Side-chain changes in a minibinder against ferredoxin

The starting design is a 68-residue minibinder that rests two of its helices against a ferredoxin from Actinomycetota, on a surface made mostly of loops. All structures here are computed, and the effects on binding are estimates from them, untested by experiment.

Target sequence: MTYVIGKECVDVVEKSCMQECPVDCIYEGARSMYINPDECVDCGACKLACRVEAIYWEGDLPEDELAHLADNAAFFEQVLPGRDAPLGTPGGASTVGRIGVDTPMVAGMPANESSNHRPENR

Starting binder sequence: NFLKGYKSFTYKDFIKELRKYYQSGRLRELLSKENYEEMKSYFKKHMSKELYKYFIRVFKKMKKLLNL

Backbone model:
């Protein structure tokens, strides 16, 4: 099992989760953050820290967030724009710094929906 | 004794120790049989069943991460 960063992070990128991860497995793209499922130890510190409630335990993942389970993994398994190989398991976000690109799914998300513009927010 | 520096040892304290030992390259030291059994016994005695299950799950994932 792993924790998953969902749509509420997109175009927000609050980053408290990164600071609290005891194994440094949360990586910064451009519009979102990504948890490496092979490095995650299921501790839940990231979920508790996230101020926009974007982080879910895999077992509690809402139906409308299911795509982000595969997408968080894909960030590390696919060759991202501008790179020659998949990230794999880098061994710590601090050792590689900001990745600065997203998965195709996140990159294609509408900015208005991605900015978490809520209908009742006012 | 790993816990003797604590008046009480919480799940948040466990996460802080994980981060400390991981960042200093000493995570295998924290996860020694002696330290594990001490923490396990403490959590079983003092924590809810839910929190104890969380601790066990995290420990198993840490072993996998370290190939132990």
């Amino acid at each position: 099992m792993t924790y998953v960063i969902g749509k509420e992070c997109v175009d927000v990128v609050e980053k408290s989760c990164m600071q609290e991860c005891p194994v440094d497995c949360i990586y910064e793209g451009a519009r979102s953050m990504y948890i490496n499922p092979d490095e995650c130890v299921d501790c839940g510190a990231c979920k508790l820290a996230c101020r926009v409630e974007a982080i879910y335990w895999e077992g509690d993942l809402p139906e409308d967030e299911l795509a982000h389970l595969a997408d968080n993994a894909a960030f590390f398994e696919q060759v991202l724009p501008g790179r020659d190989a998949p990230l794999g398991t880098p061994g710590g976000a601090s050792t590689v710094g900001r990745i600065g690109v997203d998965t195709p799914m996140v990159a294609g998300m509408p900015a208005n929906e991605s900015s978490n513009h809520r209908p009742e927010n006012r | 004794n790993f816990l003797k520096g604590y008046k009480s040892f919480t799940y948040k304290d466990f996460i802080k120790e994980l981060r400390k030992y991981y960042q200093s390259g000493r995570l295998r030291e924290l996860l020694s049989k002696e330290n594990y059994e001490e923490m396990k016994s403490y959590f079983k005695k003092h924590m809810s069943k839910e929190l104890y299950k969380y601790f066990i799950r995290v420990f198993k994932k840490m072993k996998k991460l370290l190939n132990l």

On the binder's first helix, Ile15, Leu18, Arg19 and Tyr22 gather around target Pro22, while Tyr11, Arg19 and Tyr22 make hydrogen bonds to the target's backbone. On its fourth helix, Val58, Met62 and Leu65 cover a largely nonpolar patch that includes target Val23, Val41 and Cys43. Binder Tyr54 hydrogen-bonds to target Tyr3, binder Arg57 forms a salt bridge with target Asp42, and binder Lys61 hydrogen-bonds to the backbone of target Met1 and Cys40.

Each mutant is made from, and compared with, the best design so far, called the template.

Following Leu18→Ile, the complex with the target is predicted to be far more stable. Both side chains lie against target Pro22, and elsewhere binder Met62 loses touch with target Val23, so the contacts do not explain the gain. Isoleucine branches closer to the backbone than leucine and may fit the proline ring more snugly. This mutant becomes the template.

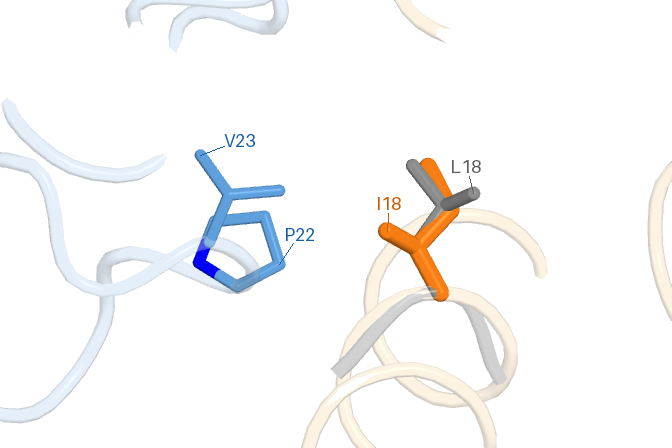
Leu18→Ile, with the old side chain in gray, the new one in orange, and target Pro22 and Val23 in blue. Here and below, any dashes link polar atoms that lie close in one sampled model; only those that persist from model to model count as bonds in the text.

The Tyr54→Met mutant is expected to engage the target more strongly than the template does. In the template, this fourth-helix tyrosine no longer has a steady partner. Methionine only grazes target Cys43, and binder Lys61 stops leaning on target Asp42. A flexible, nonpolar chain may be easier to accommodate than an unpaired phenol ring, though the contacts offer little evidence. Met54 is carried forward with Ile18.

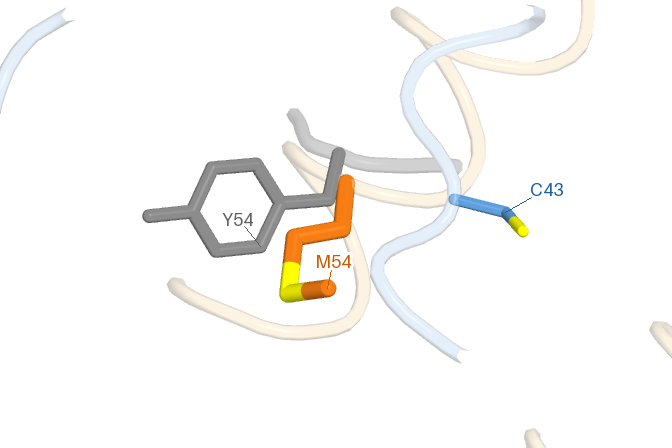
Tyr54→Met beside target Cys43.

Upon Arg57→Trp, the complex is predicted to form less readily. Arginine's salt bridge to target Asp42 gives way to a hydrogen bond and packing against the same residue, while binder Lys61 takes up a salt bridge with it. The aspartate thus still has a charged partner, so the cost may lie in fitting a bulky indole beside it. The template keeps Arg57.

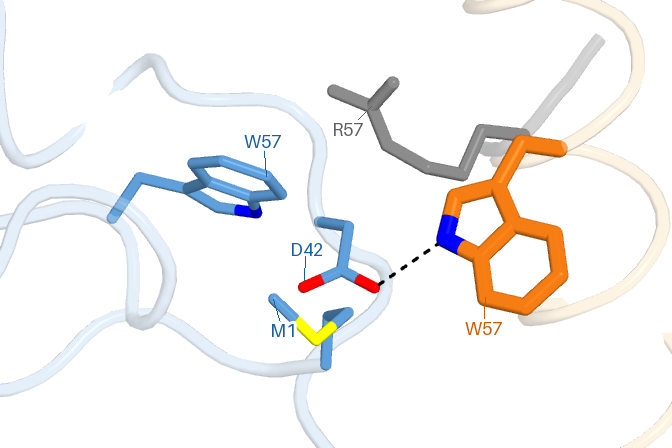
Binder Arg57→Trp with target Met1, Asp42 and the target's own Trp57.

By the model's reckoning, the Tyr22→Phe mutant is about as good a binder as the template. Removing the hydroxyl from this first-helix residue removes its hydrogen bonds to the backbone of target Val23 and Gly91, but the ring still rests on Val23. Those bonds apparently add little, perhaps because water can satisfy the same groups. With no clear gain, Tyr22 stays.

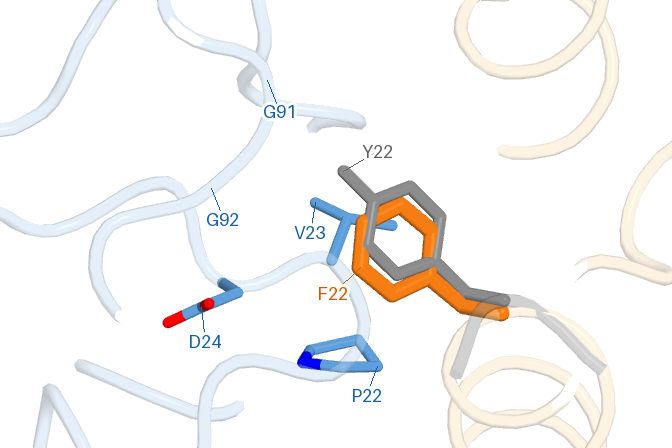
Tyr22→Phe among target Pro22, Val23, Asp24, Gly91 and Gly92.

After Lys61→Phe, the modeled complex is much less stable. In the template, lysine lies along target Val41 and donates a hydrogen bond to the backbone of target Met1. A rigid phenyl ring cannot supply that bond, which may be part of the problem. The mutant cannot be placed reliably on the target, so its contacts are unknown, and it is set aside.

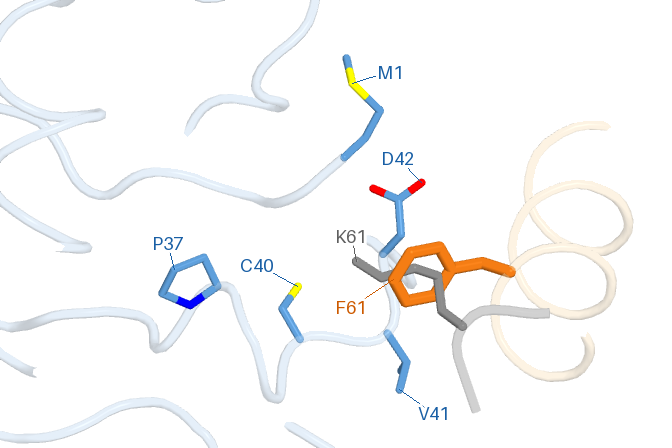
Lys61→Phe with target Met1, Pro37, Cys40, Val41 and Asp42.

The Tyr22→Glu mutant is predicted to engage the target far less strongly than the template. Tyrosine covers target Val23 and reaches the backbone of target Gly91, whereas no trustworthy arrangement emerges with glutamate. Losing the ring is a plausible cause, and a negative charge may be unwelcome on this acidic target. The template is unchanged.

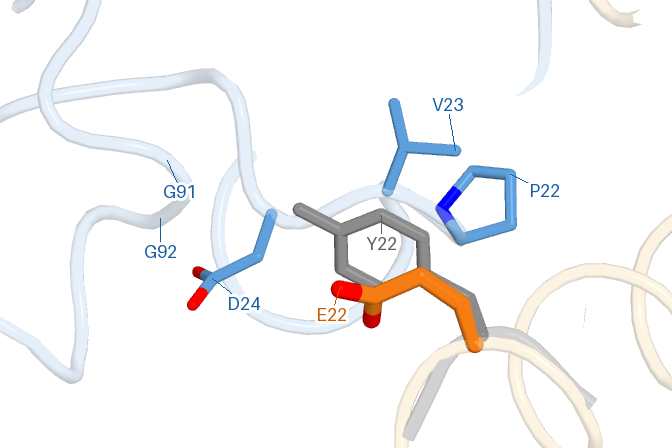
Tyr22→Glu laid onto the template's pose, near target Pro22, Val23, Asp24 and Gly91.

With Lys61→Val, the complex is expected to form much less readily. The binder adopts a different pose, in which valine touches target Glu20 and Pro22 instead of lysine's partners, Met1 and Val41. A short, branched side chain has neither lysine's reach nor its polar tip, and the move suggests that these help hold the fourth helix in place. Lys61 is retained.

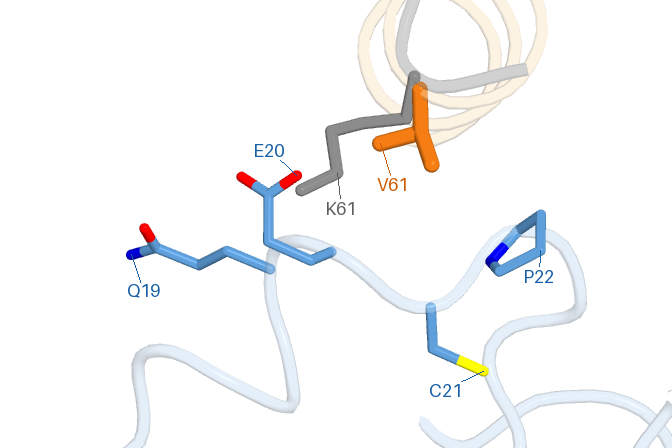
Lys61→Val with the template laid onto the mutant's pose, beside target Gln19, Glu20, Cys21 and Pro22.

The model rates the Tyr22→Gln mutant a far weaker binder than the template. Glutamine still touches target Val23 but lacks tyrosine's backbone hydrogen bonds, and binder Leu65 comes away from target Val23 and Glu39. Phenylalanine gives up the same hydrogen bonds at no evident cost, which points to the missing ring. Since glutamine is neutral, charge is probably not the whole story for glutamate either. Tyr22 remains.

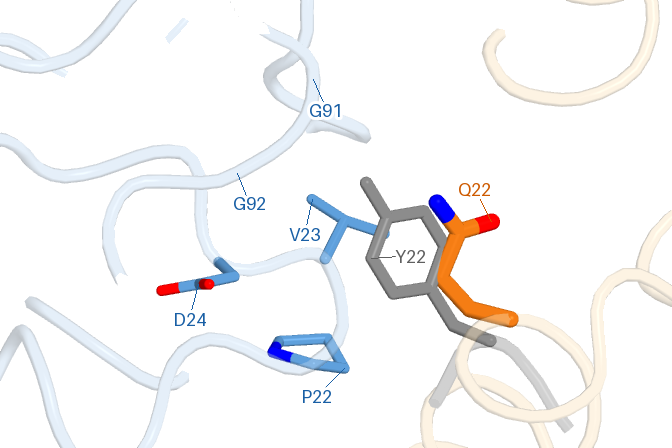
Tyr22→Gln with target Pro22, Val23, Asp24, Gly91 and Gly92.

Following Arg57→His, the computed complex is about equally stable. Histidine lies against target Asp42 and hydrogen-bonds to it, while the salt bridge passes from binder position 57 to Lys61. Tryptophan makes the same contacts yet fares worse, so size may be what separates them, and arginine's salt bridge seems dispensable. The change is not adopted.

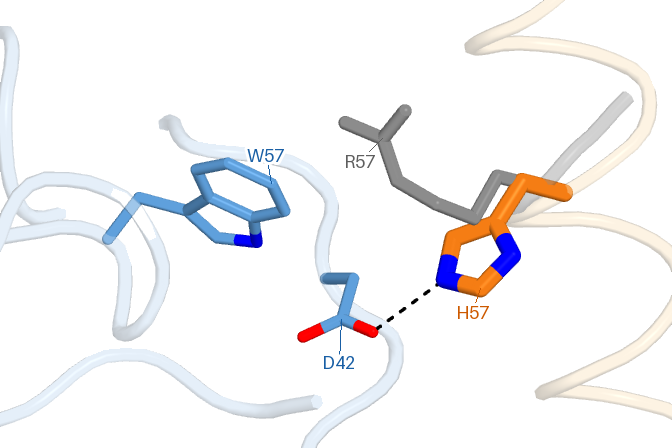
Binder Arg57→His beside target Asp42 and Trp57.

The Arg19→Val mutant is predicted to engage the target about as strongly as the template. Arginine, on the first helix, hydrogen-bonds to the backbone of target Gln19 and Glu20 and leans on Pro22. Valine meets target Pro22 and Val23 in a shifted pose. Binder Lys12 gains a salt bridge to target Glu20, binder Met54 reaches target Gly44, and binder Tyr22 trades its hold on target Val23 for contact with Val41. Binder Ile18 leaves target Pro22. The gains and losses appear to cancel, and Arg19 stays.

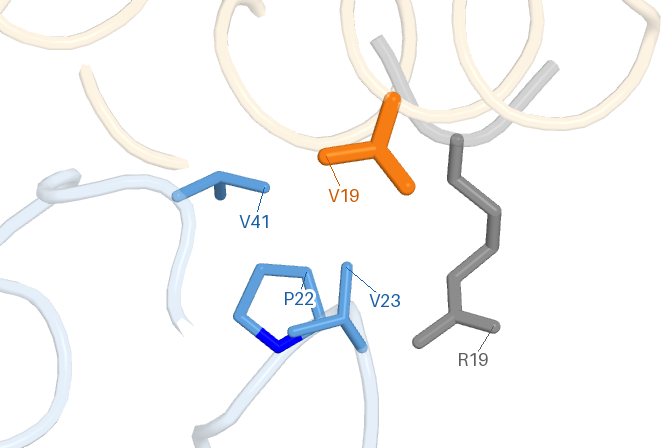
Arg19→Val with the template laid onto the mutant's pose, near target Pro22, Val23 and Val41.

Upon Ile18→Tyr, the modeled complex forms less readily. Tyrosine keeps the contact with target Pro22 and extends to Val41, while binder Tyr11, Ile15 and Met54 pick up target Leu48, Ala45 and Gly44, respectively. Binder Tyr22 loses its backbone hydrogen bonds and binder Arg57 its salt bridge. Touching more of the target need not mean fitting it better, and the large polar ring may suit this nonpolar spot poorly. Ile18 is kept.

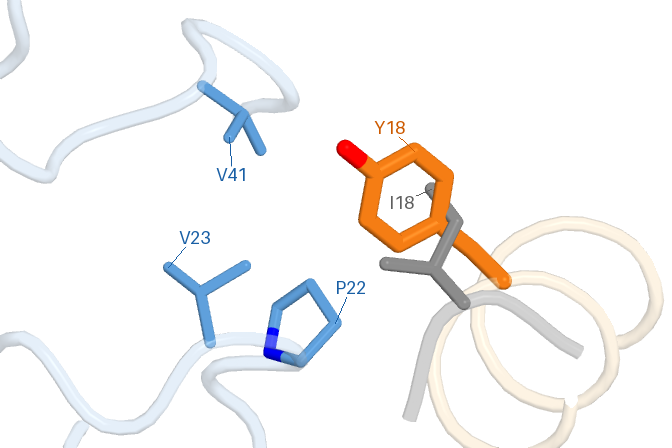
Ile18→Tyr with target Pro22, Val23 and Val41.

By the model's estimate, the Lys61→Leu mutant is a weaker binder than the template. Leucine preserves the packing against target Val41 and also touches Asp42, but cannot hydrogen-bond to the backbone of Met1. The penalty is milder than with phenylalanine or valine, possibly because leucine stands in better for lysine's hydrocarbon stem. The template retains lysine.

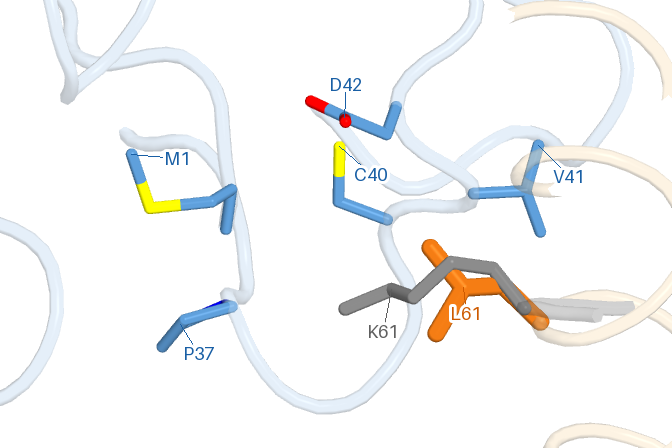
Lys61→Leu among target Met1, Pro37, Cys40, Val41 and Asp42.

After Lys61→His, the complex is predicted to be far less stable. The model settles on no dependable placement, so there are no new contacts to compare with lysine's hold on target Met1 and Val41. Histidine can donate a hydrogen bond, but it is shorter and mostly uncharged, which suggests that polarity alone is not enough here. The mutant is dropped.

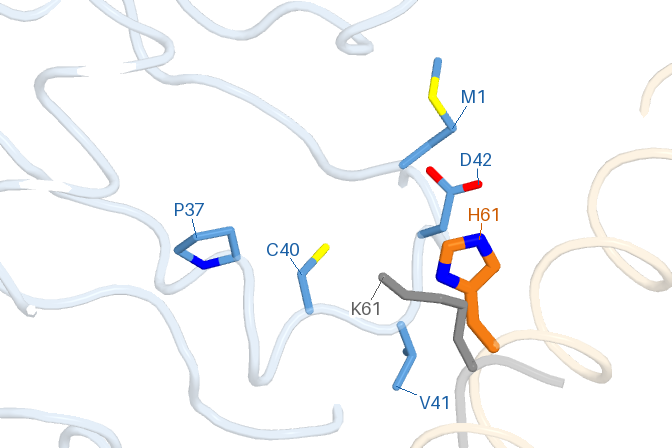
Lys61→His with target Met1, Pro37, Cys40, Val41 and Asp42.

The Ile15→Phe mutant is expected to engage the target much less strongly than the template. From the first helix, isoleucine spans target Pro22 and Cys43. Phenylalanine keeps Cys43 but exchanges Pro22 for Ala45, and binder Tyr11 loses its hydrogen bond to the Cys43 backbone. The ring may be too large to sit here without disturbing its neighbor a helical turn away. Ile15 stays.

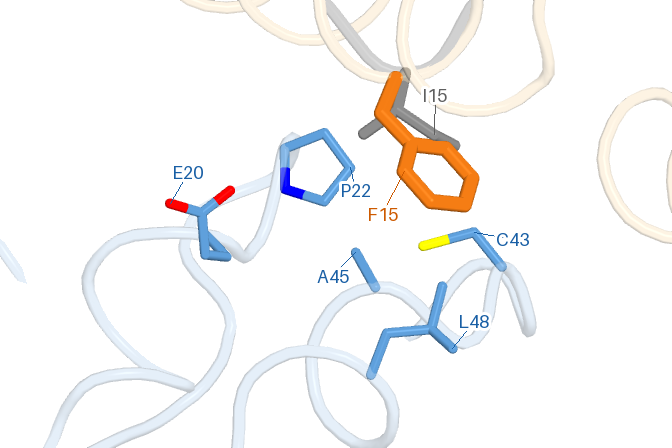
Ile15→Phe among target Glu20, Pro22, Cys43, Ala45 and Leu48.

With Tyr22→Trp, the complex is computed to form about as readily. The indole gives up tyrosine's backbone hydrogen bonds and spreads over target Val23, Asp24, Gly91 and Gly92. Binder Leu65 leaves target Val23 and Glu39, just as in the glutamine mutant, so that loss alone is unlikely to explain glutamine's penalty. What the tolerated residues share is an aromatic ring. The template keeps tyrosine.

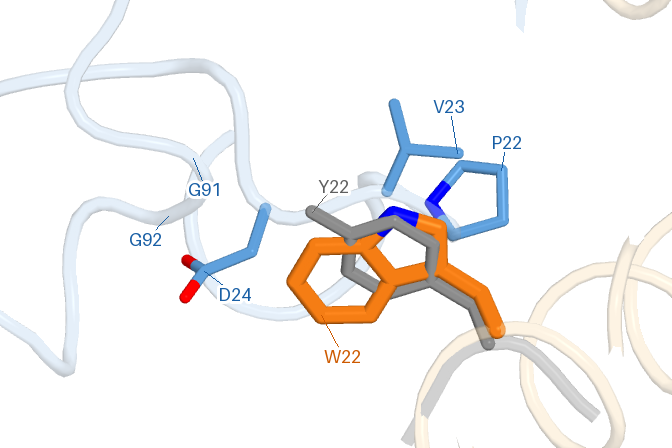
Tyr22→Trp beside target Pro22, Val23, Asp24, Gly91 and Gly92.

The model judges the Ile15→Ala mutant a far weaker binder than the template. Its position on the target is uncertain, but a methyl group is probably too small to bridge target Pro22 and Cys43 as isoleucine does. Taken with phenylalanine, this suggests a site sensitive to both too much and too little bulk. The change is discarded.

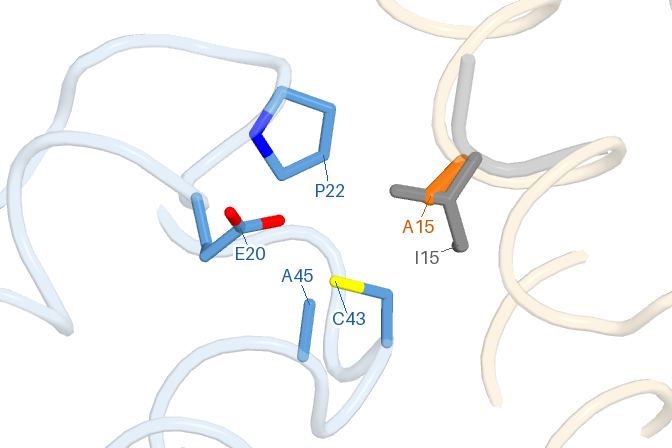
Ile15→Ala with target Glu20, Pro22, Cys43 and Ala45.

Following Val58→Ser, the complex is predicted to be more stable. Valine, on the fourth helix, sits against target Val41 and Cys43. Serine stays against Cys43 and adds a hydrogen bond to the backbone of Val41. Binder Tyr11, Ile15 and Met54 gain target Leu48, Ala45 and Gly44, while binder Tyr22 loses its backbone hydrogen bonds and binder Arg57 its salt bridge. The same rearrangement accompanies the unfavorable Ile18→Tyr, so serine's small size and new bond are the likelier source of the benefit. This mutant becomes the template.

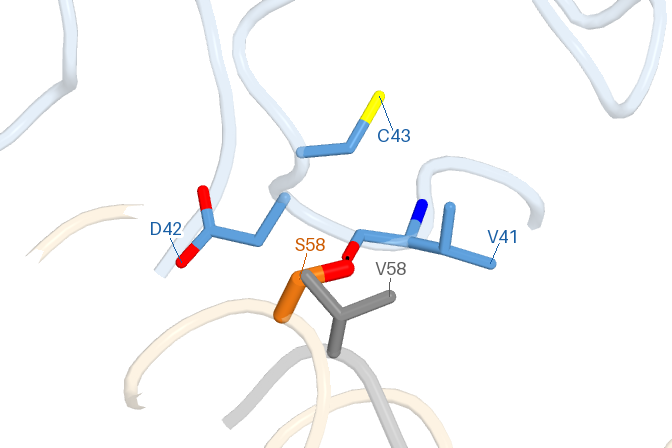
Val58→Ser beside target Val41, Asp42 and Cys43.

The Met62→Trp mutant is predicted to engage the target far less strongly than this new template. Methionine, on the fourth helix, touches target Val41. Tryptophan touches both Val41 and Val23, and binder Lys61 gains packing against target Cys40. These contacts do not account for the drop, though a rigid indole may strain a space that flexible methionine fills easily. Met62 is retained.

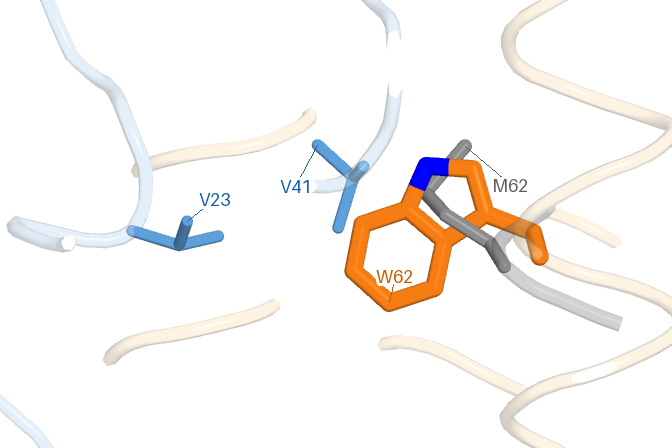
Met62→Trp with target Val23 and Val41.

The best design overall combines Leu18→Ile, Tyr54→Met and Val58→Ser. It is predicted to bind far better than the starting design, and its interface is modeled with confidence.

Final binder sequence: NFLKGYKSFTYKDFIKEIRKYYQSGRLRELLSKENYEEMKSYFKKHMSKELYKMFIRSFKKMKKLLNL

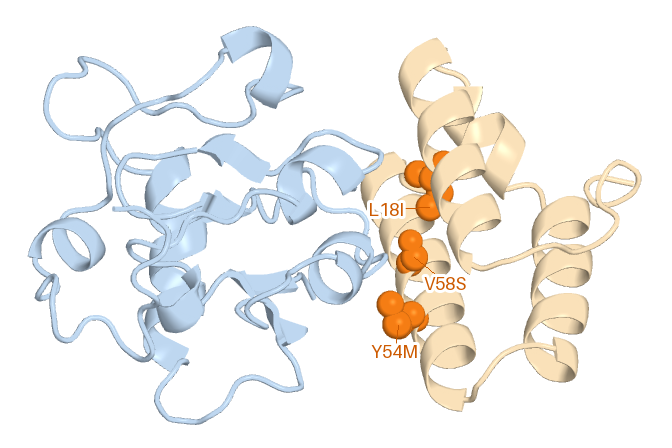
The whole final complex, with the target in pale blue, the binder in pale orange, and the side chains that differ from the start as orange spheres.

Against this ferredoxin, the predictions favor a binder that fits closely around target Pro22, Val23, Val41 and Cys43 and offers hydrogen bonds to exposed loop backbone. On the binder's first helix, that means isoleucine at positions 15 and 18 and an aromatic ring at 22, whose hydroxyl is optional. On the fourth helix, they favor methionine at 54 and 62, a small hydrogen-bonding serine at 58, and especially lysine at 61, which in the final design reaches the backbone of target Met1, Pro37 and Cys40. Binder positions 19 and 57 are more forgiving, accepting valine and histidine, respectively.

The predictions argue against replacing binder Lys61, shrinking Ile15 to alanine, or exchanging the ring at 22 for a flexible polar or acidic chain. They also disfavor large aromatic side chains at binder positions 15, 18, 57 and 62, even where these touch more of the target.